The target is the Activator of Hsp90 ATPase homologue 1/2-like C-terminal domain-containing protein from Alphaproteobacteria.

Target sequence: MADEQECRFDFLLDLPRDRAFSLCVDRLDAWWVSPFRNPGEGQVEPGIEPCVGGSCFEIDGNGRQRIWGTVLSIEPPIYVRLAWQVSQEGEEIADPLTASRVMVNFREAGEKTRLEIVHNEFLRHGEKGEQYLVQMQQADGWPRIISNLKTAAANVSWR

Starting minibinder sequence: SGLLKDARMLDRMAAEVERMLEKVLRSGDPEDLRALMFEIQDYYDDVVLFRMKVKAWARAVGLQ

None of these binders has been made or assayed, so every structure and binding effect is a prediction.

## Variant 1: Asp42→Leu and Lys53→His

In the starting binder's second helix, Asp42 lies near the like-charged target Glu121, and Lys53 forms a salt bridge with target Asp95. Carrying Asp42→Leu and Lys53→His, the binder is predicted to fall far short of the start. It has no reliable pose from which to read contacts. Losing the salt bridge may matter, but the substitutions cannot be judged separately. The start remains the running best.

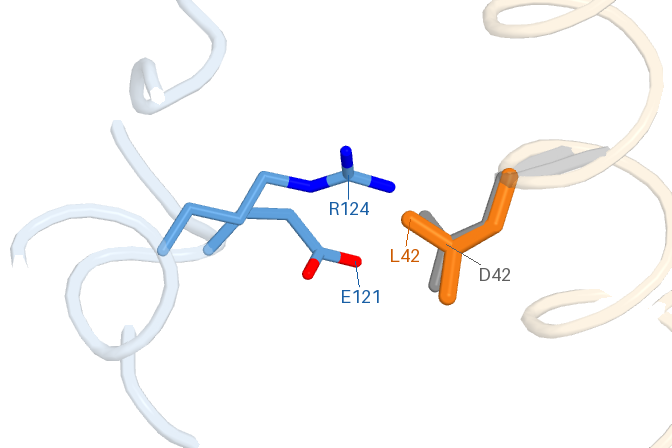
Asp42→Leu is overlaid on the starting pose, with the old side chain gray, the new one orange, and target Glu121 and Arg124 blue. These views use one predicted model apiece and draw its polar contacts as dashes; a bond that most other predictions lack is treated as absent in the text.

## Variant 2: Phe38→Lys and Asp42→Arg

Consider Phe38→Lys and Asp42→Arg, both in helix 2, where Phe38 has no stable target contact and Asp42 faces target Glu121. Predicted affinity rises sharply. Arg42 packs against Glu121 and forms a salt bridge with it, despite the nearby target Arg124, while Lys38 finds no lasting partner. Turning repulsion into attraction is a plausible reason, though this variant isolates neither substitution. Both are carried forward.

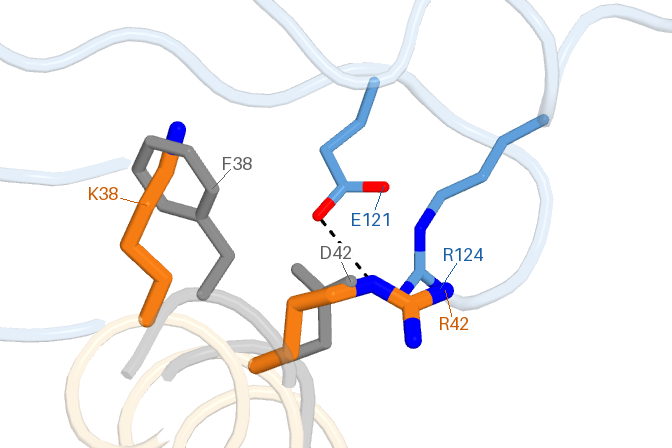
Asp42→Arg and Phe38→Lys are shown with target Glu121 and Arg124.

## Variant 3: Tyr44→Arg

Binder Tyr44, in helix 2, only grazes Leu72 on a target strand. According to the structural model, Tyr44→Arg increases binding. Arg44 hydrogen-bonds to the Leu72 backbone, and binder Gln41 gains a hydrogen bond to target Arg81. A long, flexible, positively charged side chain probably suits this spot better than an aromatic ring. This variant becomes the running best.

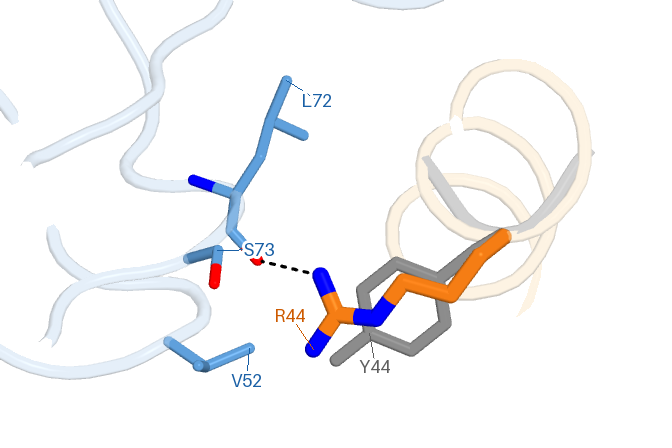
Tyr44→Arg is shown with target Val52, Leu72 and Ser73.

## Variant 4: Val48→Leu

Binder Val48, in helix 2, rests against Val52 in a target loop. Val48→Leu gives a binder predicted to be roughly equivalent to the running best. Leu48 keeps that contact and also reaches target Leu72, while binder Arg44 now lies near the like-charged target Arg81. The site seems to accept a larger hydrophobic group without rewarding it. Val48 stays.

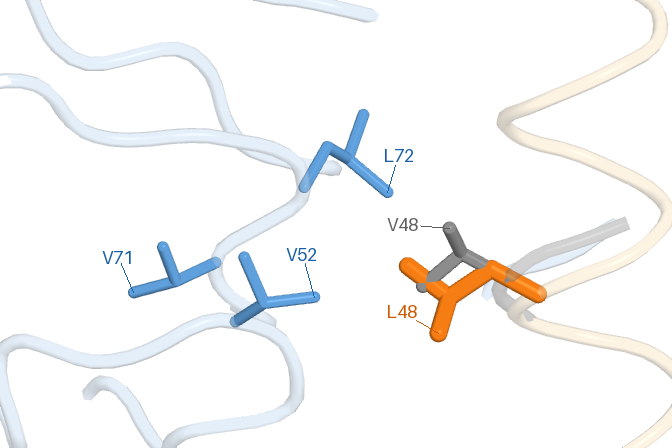
Val48→Leu appears beside target Val52, Val71 and Leu72.

## Variant 5: Asp46→Gln

Binder Asp46, in helix 2, touches target Leu97 and forms salt bridges with target Arg101 and Arg124. Asp46→Gln severely compromises computed affinity. Gln46 still touches Leu97, but a hydrogen bond to Arg124 replaces the bridges. Elsewhere in the binder, Asp45 picks up a bridge to Arg101 and Met9 loses contact with Leu97. A neutral amide is probably a poor substitute for a carboxylate beside these arginines. Asp46 is retained.

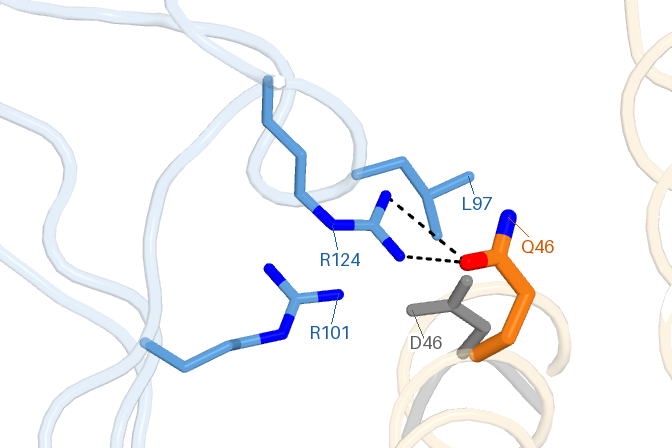
Asp46→Gln is shown with target Leu97, Arg101 and Arg124.

## Variant 6: Arg44→His

Binder Arg44 hydrogen-bonds to the backbone of target Leu72. Placed in the running best, Arg44→His seems unfavorable to modelled binding. His44 makes no persistent target contact, and binder Val48 loses its packing against target Val52. Histidine, shorter and mostly uncharged, may lack the reach or charge this position prefers. Arg44 stays.

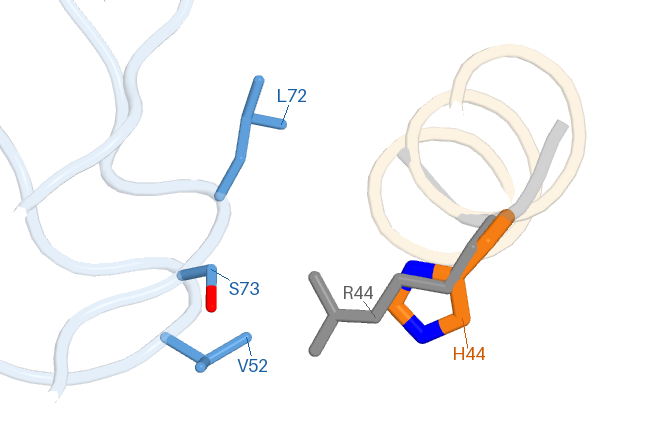
Arg44→His appears with target Val52, Leu72 and Ser73.

## Variant 7: Glu39→Gln

Binder Glu39, in helix 2, just brushes target Met1. With Glu39→Gln, the binder roughly matches the running best in predicted binding. Gln39 has no stable target contact, suggesting that the charge at this peripheral position matters little. The substitution is not carried forward.

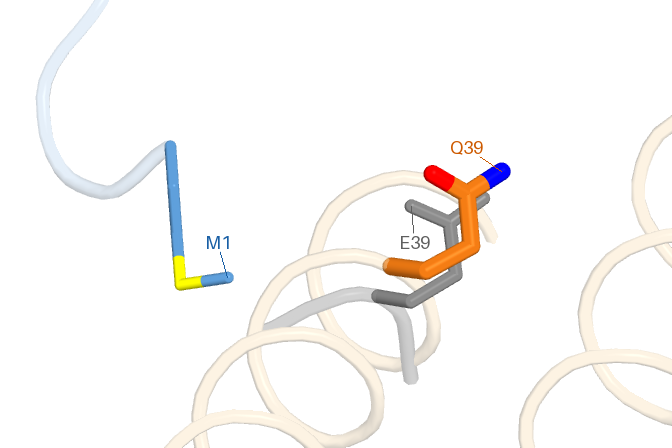
Glu39→Gln is shown with target Met1.

## Variant 8: Leu49→Phe

Consider Leu49→Phe, at a helix 2 position nestled among target Thr70, Leu72, Pro96 and Leu97. Predicted affinity drops far below that of the running best. Phe49 keeps these neighbors and adds target Ala83 and Arg101, but the binder loses the hydrogen bonds from Gln41 and Arg44, along with Val48's packing on target Val52. The ring may be too bulky to let the rest of the helix settle. Leu49 stays.

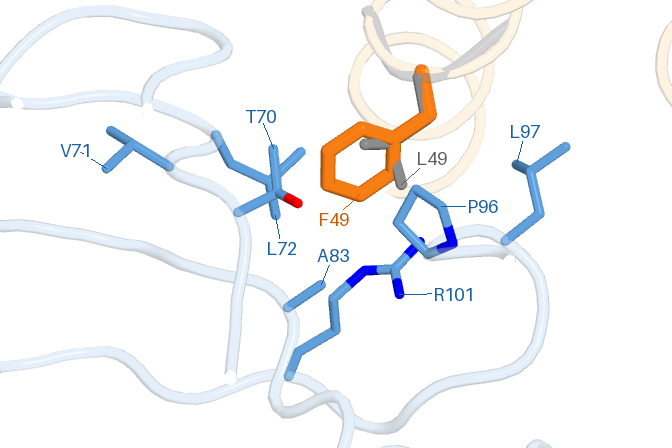
Leu49→Phe is shown among target Thr70, Leu72, Ala83, Pro96, Leu97 and Arg101.

## Variant 9: Met52→Val

Binder Met52, in helix 2, lies against target Gly53 and Thr70. In the model, Met52→Val increases binding. The new valine touches only Gly53, but binder Leu49 now reaches target Ala83 and binder Lys53 reaches target Pro96. Binder Arg44 also comes near target Arg81. The shorter side chain may let its neighbors sit more snugly. This variant becomes the running best.

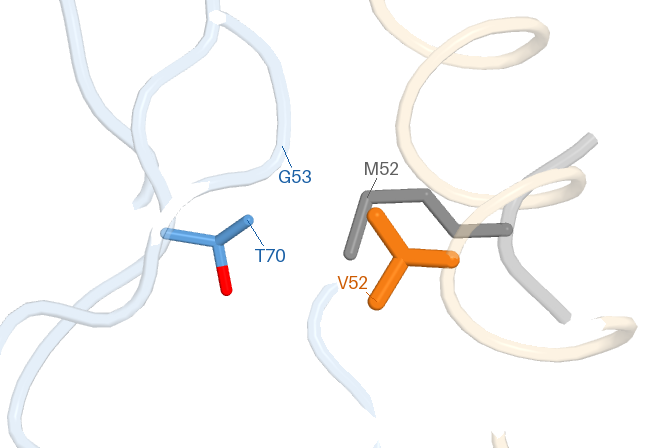
Met52→Val appears with target Gly53 and Thr70.

## Variant 10: Asp45→Phe and Leu49→Val

In helix 2, binder Asp45 touches target Leu72 and forms a salt bridge with target Arg81, while Leu49 contacts target Thr70, Leu72, Ala83, Pro96 and Leu97. Together, Asp45→Phe and Leu49→Val are predicted to make a much poorer binder.

Phe45 lies against target Leu72, Ser73 and Arg81 with no bridge, and Val49 retains only Pro96 and Leu97. Binder Val48 gains contact with Leu72, but Arg44 loses its backbone hydrogen bond and Gln41 its packing on Arg81. Lost charge pairing, an underfilled hydrophobic patch, or both could be responsible. Neither substitution is kept.

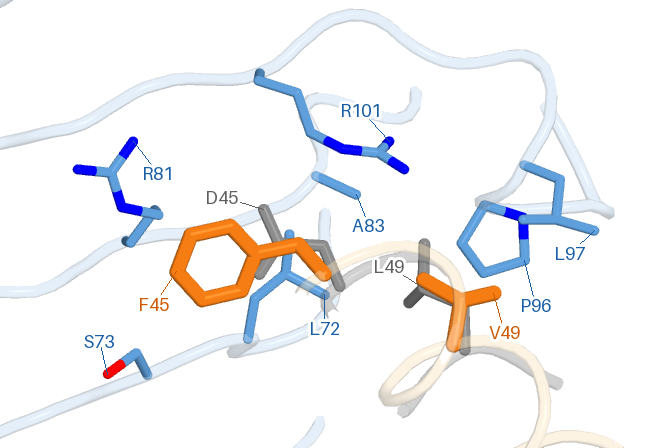
Asp45→Phe and Leu49→Val are shown with target Leu72, Ser73, Arg81, Ala83, Pro96 and Leu97.

## Variant 11: Arg42→Glu

Binder Arg42 forms a salt bridge with target Glu121, close to target Arg124. Arg42→Glu compromises predicted affinity. Glu42 still packs against Glu121, but now sets one negative charge beside another. Since nothing else is substituted, this supports the inference that a charge complementary to Glu121 helps at position 42. Arg42 is retained.

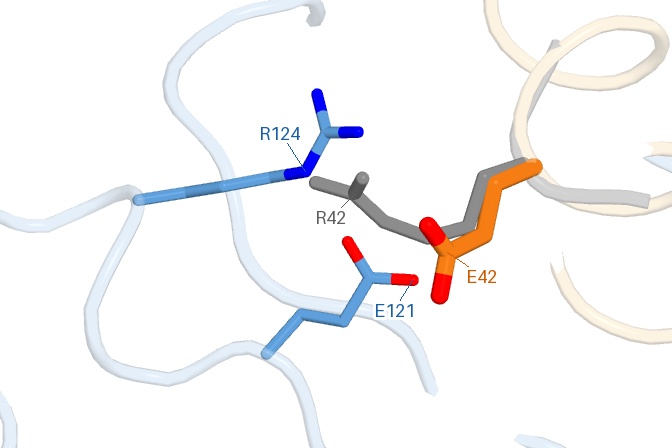
Arg42→Glu appears beside target Glu121 and Arg124.

## Variant 12: Val48→Asn

Binder Val48 makes a hydrophobic contact with target Val52. Val48→Asn appears strongly unfavorable to computed binding. Asn48 still touches that valine and hydrogen-bonds to the target Leu72 backbone, while binder Arg44 loses its own bond there. Binder Leu49 also loses target Ala83, and binder Val52 loses target Gly53. A polar amide probably fits this nonpolar contact poorly and disturbs the surrounding packing. Val48 stays.

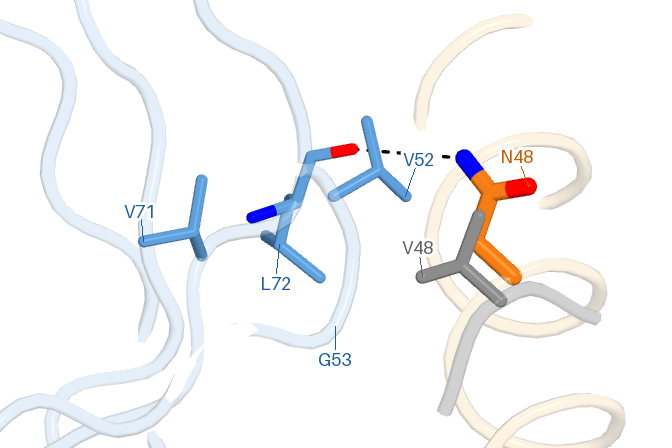
Val48→Asn is shown with target Val52, Gly53, Val71 and Leu72.

## Variant 13: Lys38→Arg

In the running best, Lys38 has only a glancing contact with target Glu4. The binder carrying Lys38→Arg is expected to bind about equally well. Arg38 finds no consistent partner, so the choice between these basic residues probably matters little at the edge of the interface. Lys38 stays.

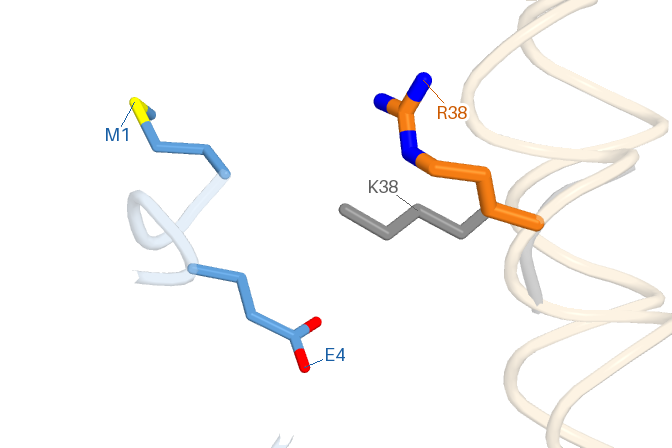
Lys38→Arg appears with target Met1 and Glu4.

## Variant 14: Asp11→Glu

Consider Asp11→Glu in the binder's first helix, where Asp11 has no lasting contact with the target. Predicted affinity is essentially unchanged. Glu11 does not engage the target either, and the same charge on a slightly longer side chain presumably alters little. The running best keeps Asp11.

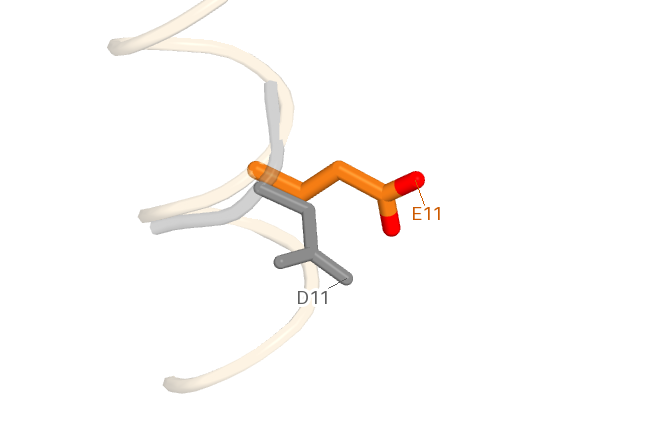
Asp11→Glu is shown with no target residue near enough to draw.

## Variant 15: Arg44→Lys and Leu49→Ile

Binder Arg44 hydrogen-bonds to the target Leu72 backbone near target Arg81, and Leu49 sits among target Thr70, Leu72, Ala83, Pro96 and Leu97. Arg44→Lys with Leu49→Ile gives a binder modelled as about equivalent to the running best.

Lys44 has no stable contact, and Ile49 keeps Leu72, Pro96 and Leu97. Binder Lys53 loses its packing along target Asp95 to Leu97. Binder Asp45 gains packing on Arg81 and a salt bridge to target Arg101, though it also nears target Glu121. Gains may offset losses, and the Arg44 hydrogen bond seems dispensable in this combination. Neither substitution is carried forward.

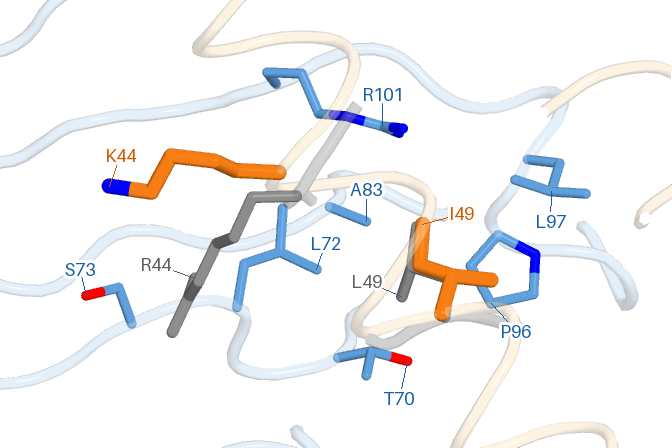
Arg44→Lys and Leu49→Ile are shown with target Thr70, Leu72, Ala83, Pro96, Leu97 and Arg101.

## Variant 16: Asp45→Ile

Binder Asp45 rests on target Leu72 and pairs with the charge of target Arg81. Asp45→Ile greatly compromises predicted affinity. The binder cannot be placed with confidence, so its new contacts are unknown. A likely reason is that a hydrophobic side chain cannot replace the salt bridge, which also fits the variant containing Phe45. Asp45 stays.

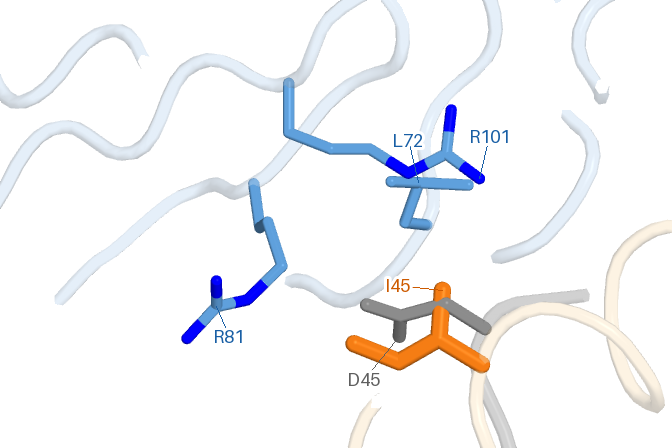
Asp45→Ile appears with target Leu72, Arg81 and Arg101.

## Variant 17: Gln41→Tyr and Arg44→Tyr

Binder Gln41, in helix 2, packs against target Arg81 and hydrogen-bonds to it, while Arg44 bonds to the target Leu72 backbone. Together, Gln41→Tyr and Arg44→Tyr seem unfavorable to predicted binding. Tyr41 has no steady partner, and Tyr44 only skims target Val52, Leu72 and Arg81. The lost hydrogen bonds may explain the decline. Tyrosine also trails arginine at position 44 in variant 3, so the share due to Tyr41 is unclear. Neither is kept.

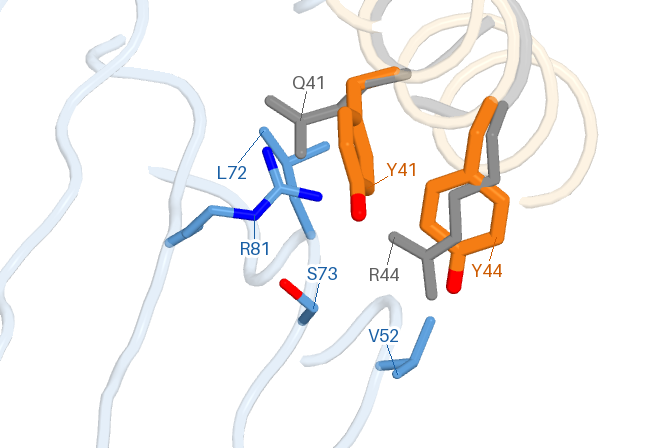
Gln41→Tyr and Arg44→Tyr are shown with target Val52, Leu72, Ser73 and Arg81.

## Overall best design

The overall best is variant 9, which carries Phe38→Lys, Asp42→Arg, Tyr44→Arg and Met52→Val. It is predicted to bind far better than the start, and its interface is modelled with confidence.

Final sequence: SGLLKDARMLDRMAAEVERMLEKVLRSGDPEDLRALMKEIQRYRDDVVLFRVKVKAWARAVGLQ

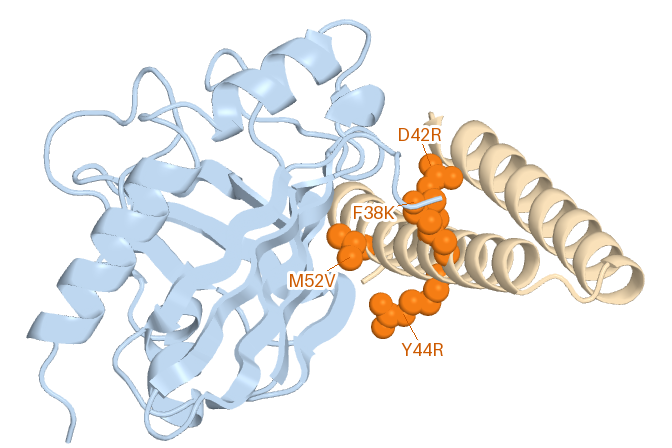
The final complex is shown with the target pale blue, the binder pale orange, and side chains that differ from the start as orange spheres.

## What this target wants from a binder

The predictions favor an interface carried by helix 2, with charges matched locally to the target. Binder Asp45 pairs with target Arg81, binder Asp46 with target Arg101 and Arg124, and binder Arg42 with target Glu121. Replacing either aspartate with a neutral residue is very costly in the variants tried, and an acid at position 42 is best avoided. Binder Lys53 bridges to target Asp95 and binder Gln41 hydrogen-bonds to Arg81, although neither is varied alone.

The nonpolar positions favor aliphatic side chains of moderate size. Binder position 49 suits leucine against target Leu72, Pro96 and Leu97, tolerates isoleucine alongside Lys44, and fares badly with phenylalanine. Position 48 takes valine or leucine but not asparagine, and position 52 prefers valine to methionine. Added contacts are no guarantee of improvement when neighboring ones are lost.

At binder position 44, the predictions favor arginine, which reaches the target Leu72 backbone, over histidine or tyrosine. Conservative substitutions at binder positions 11, 38 and 39 make little predicted difference.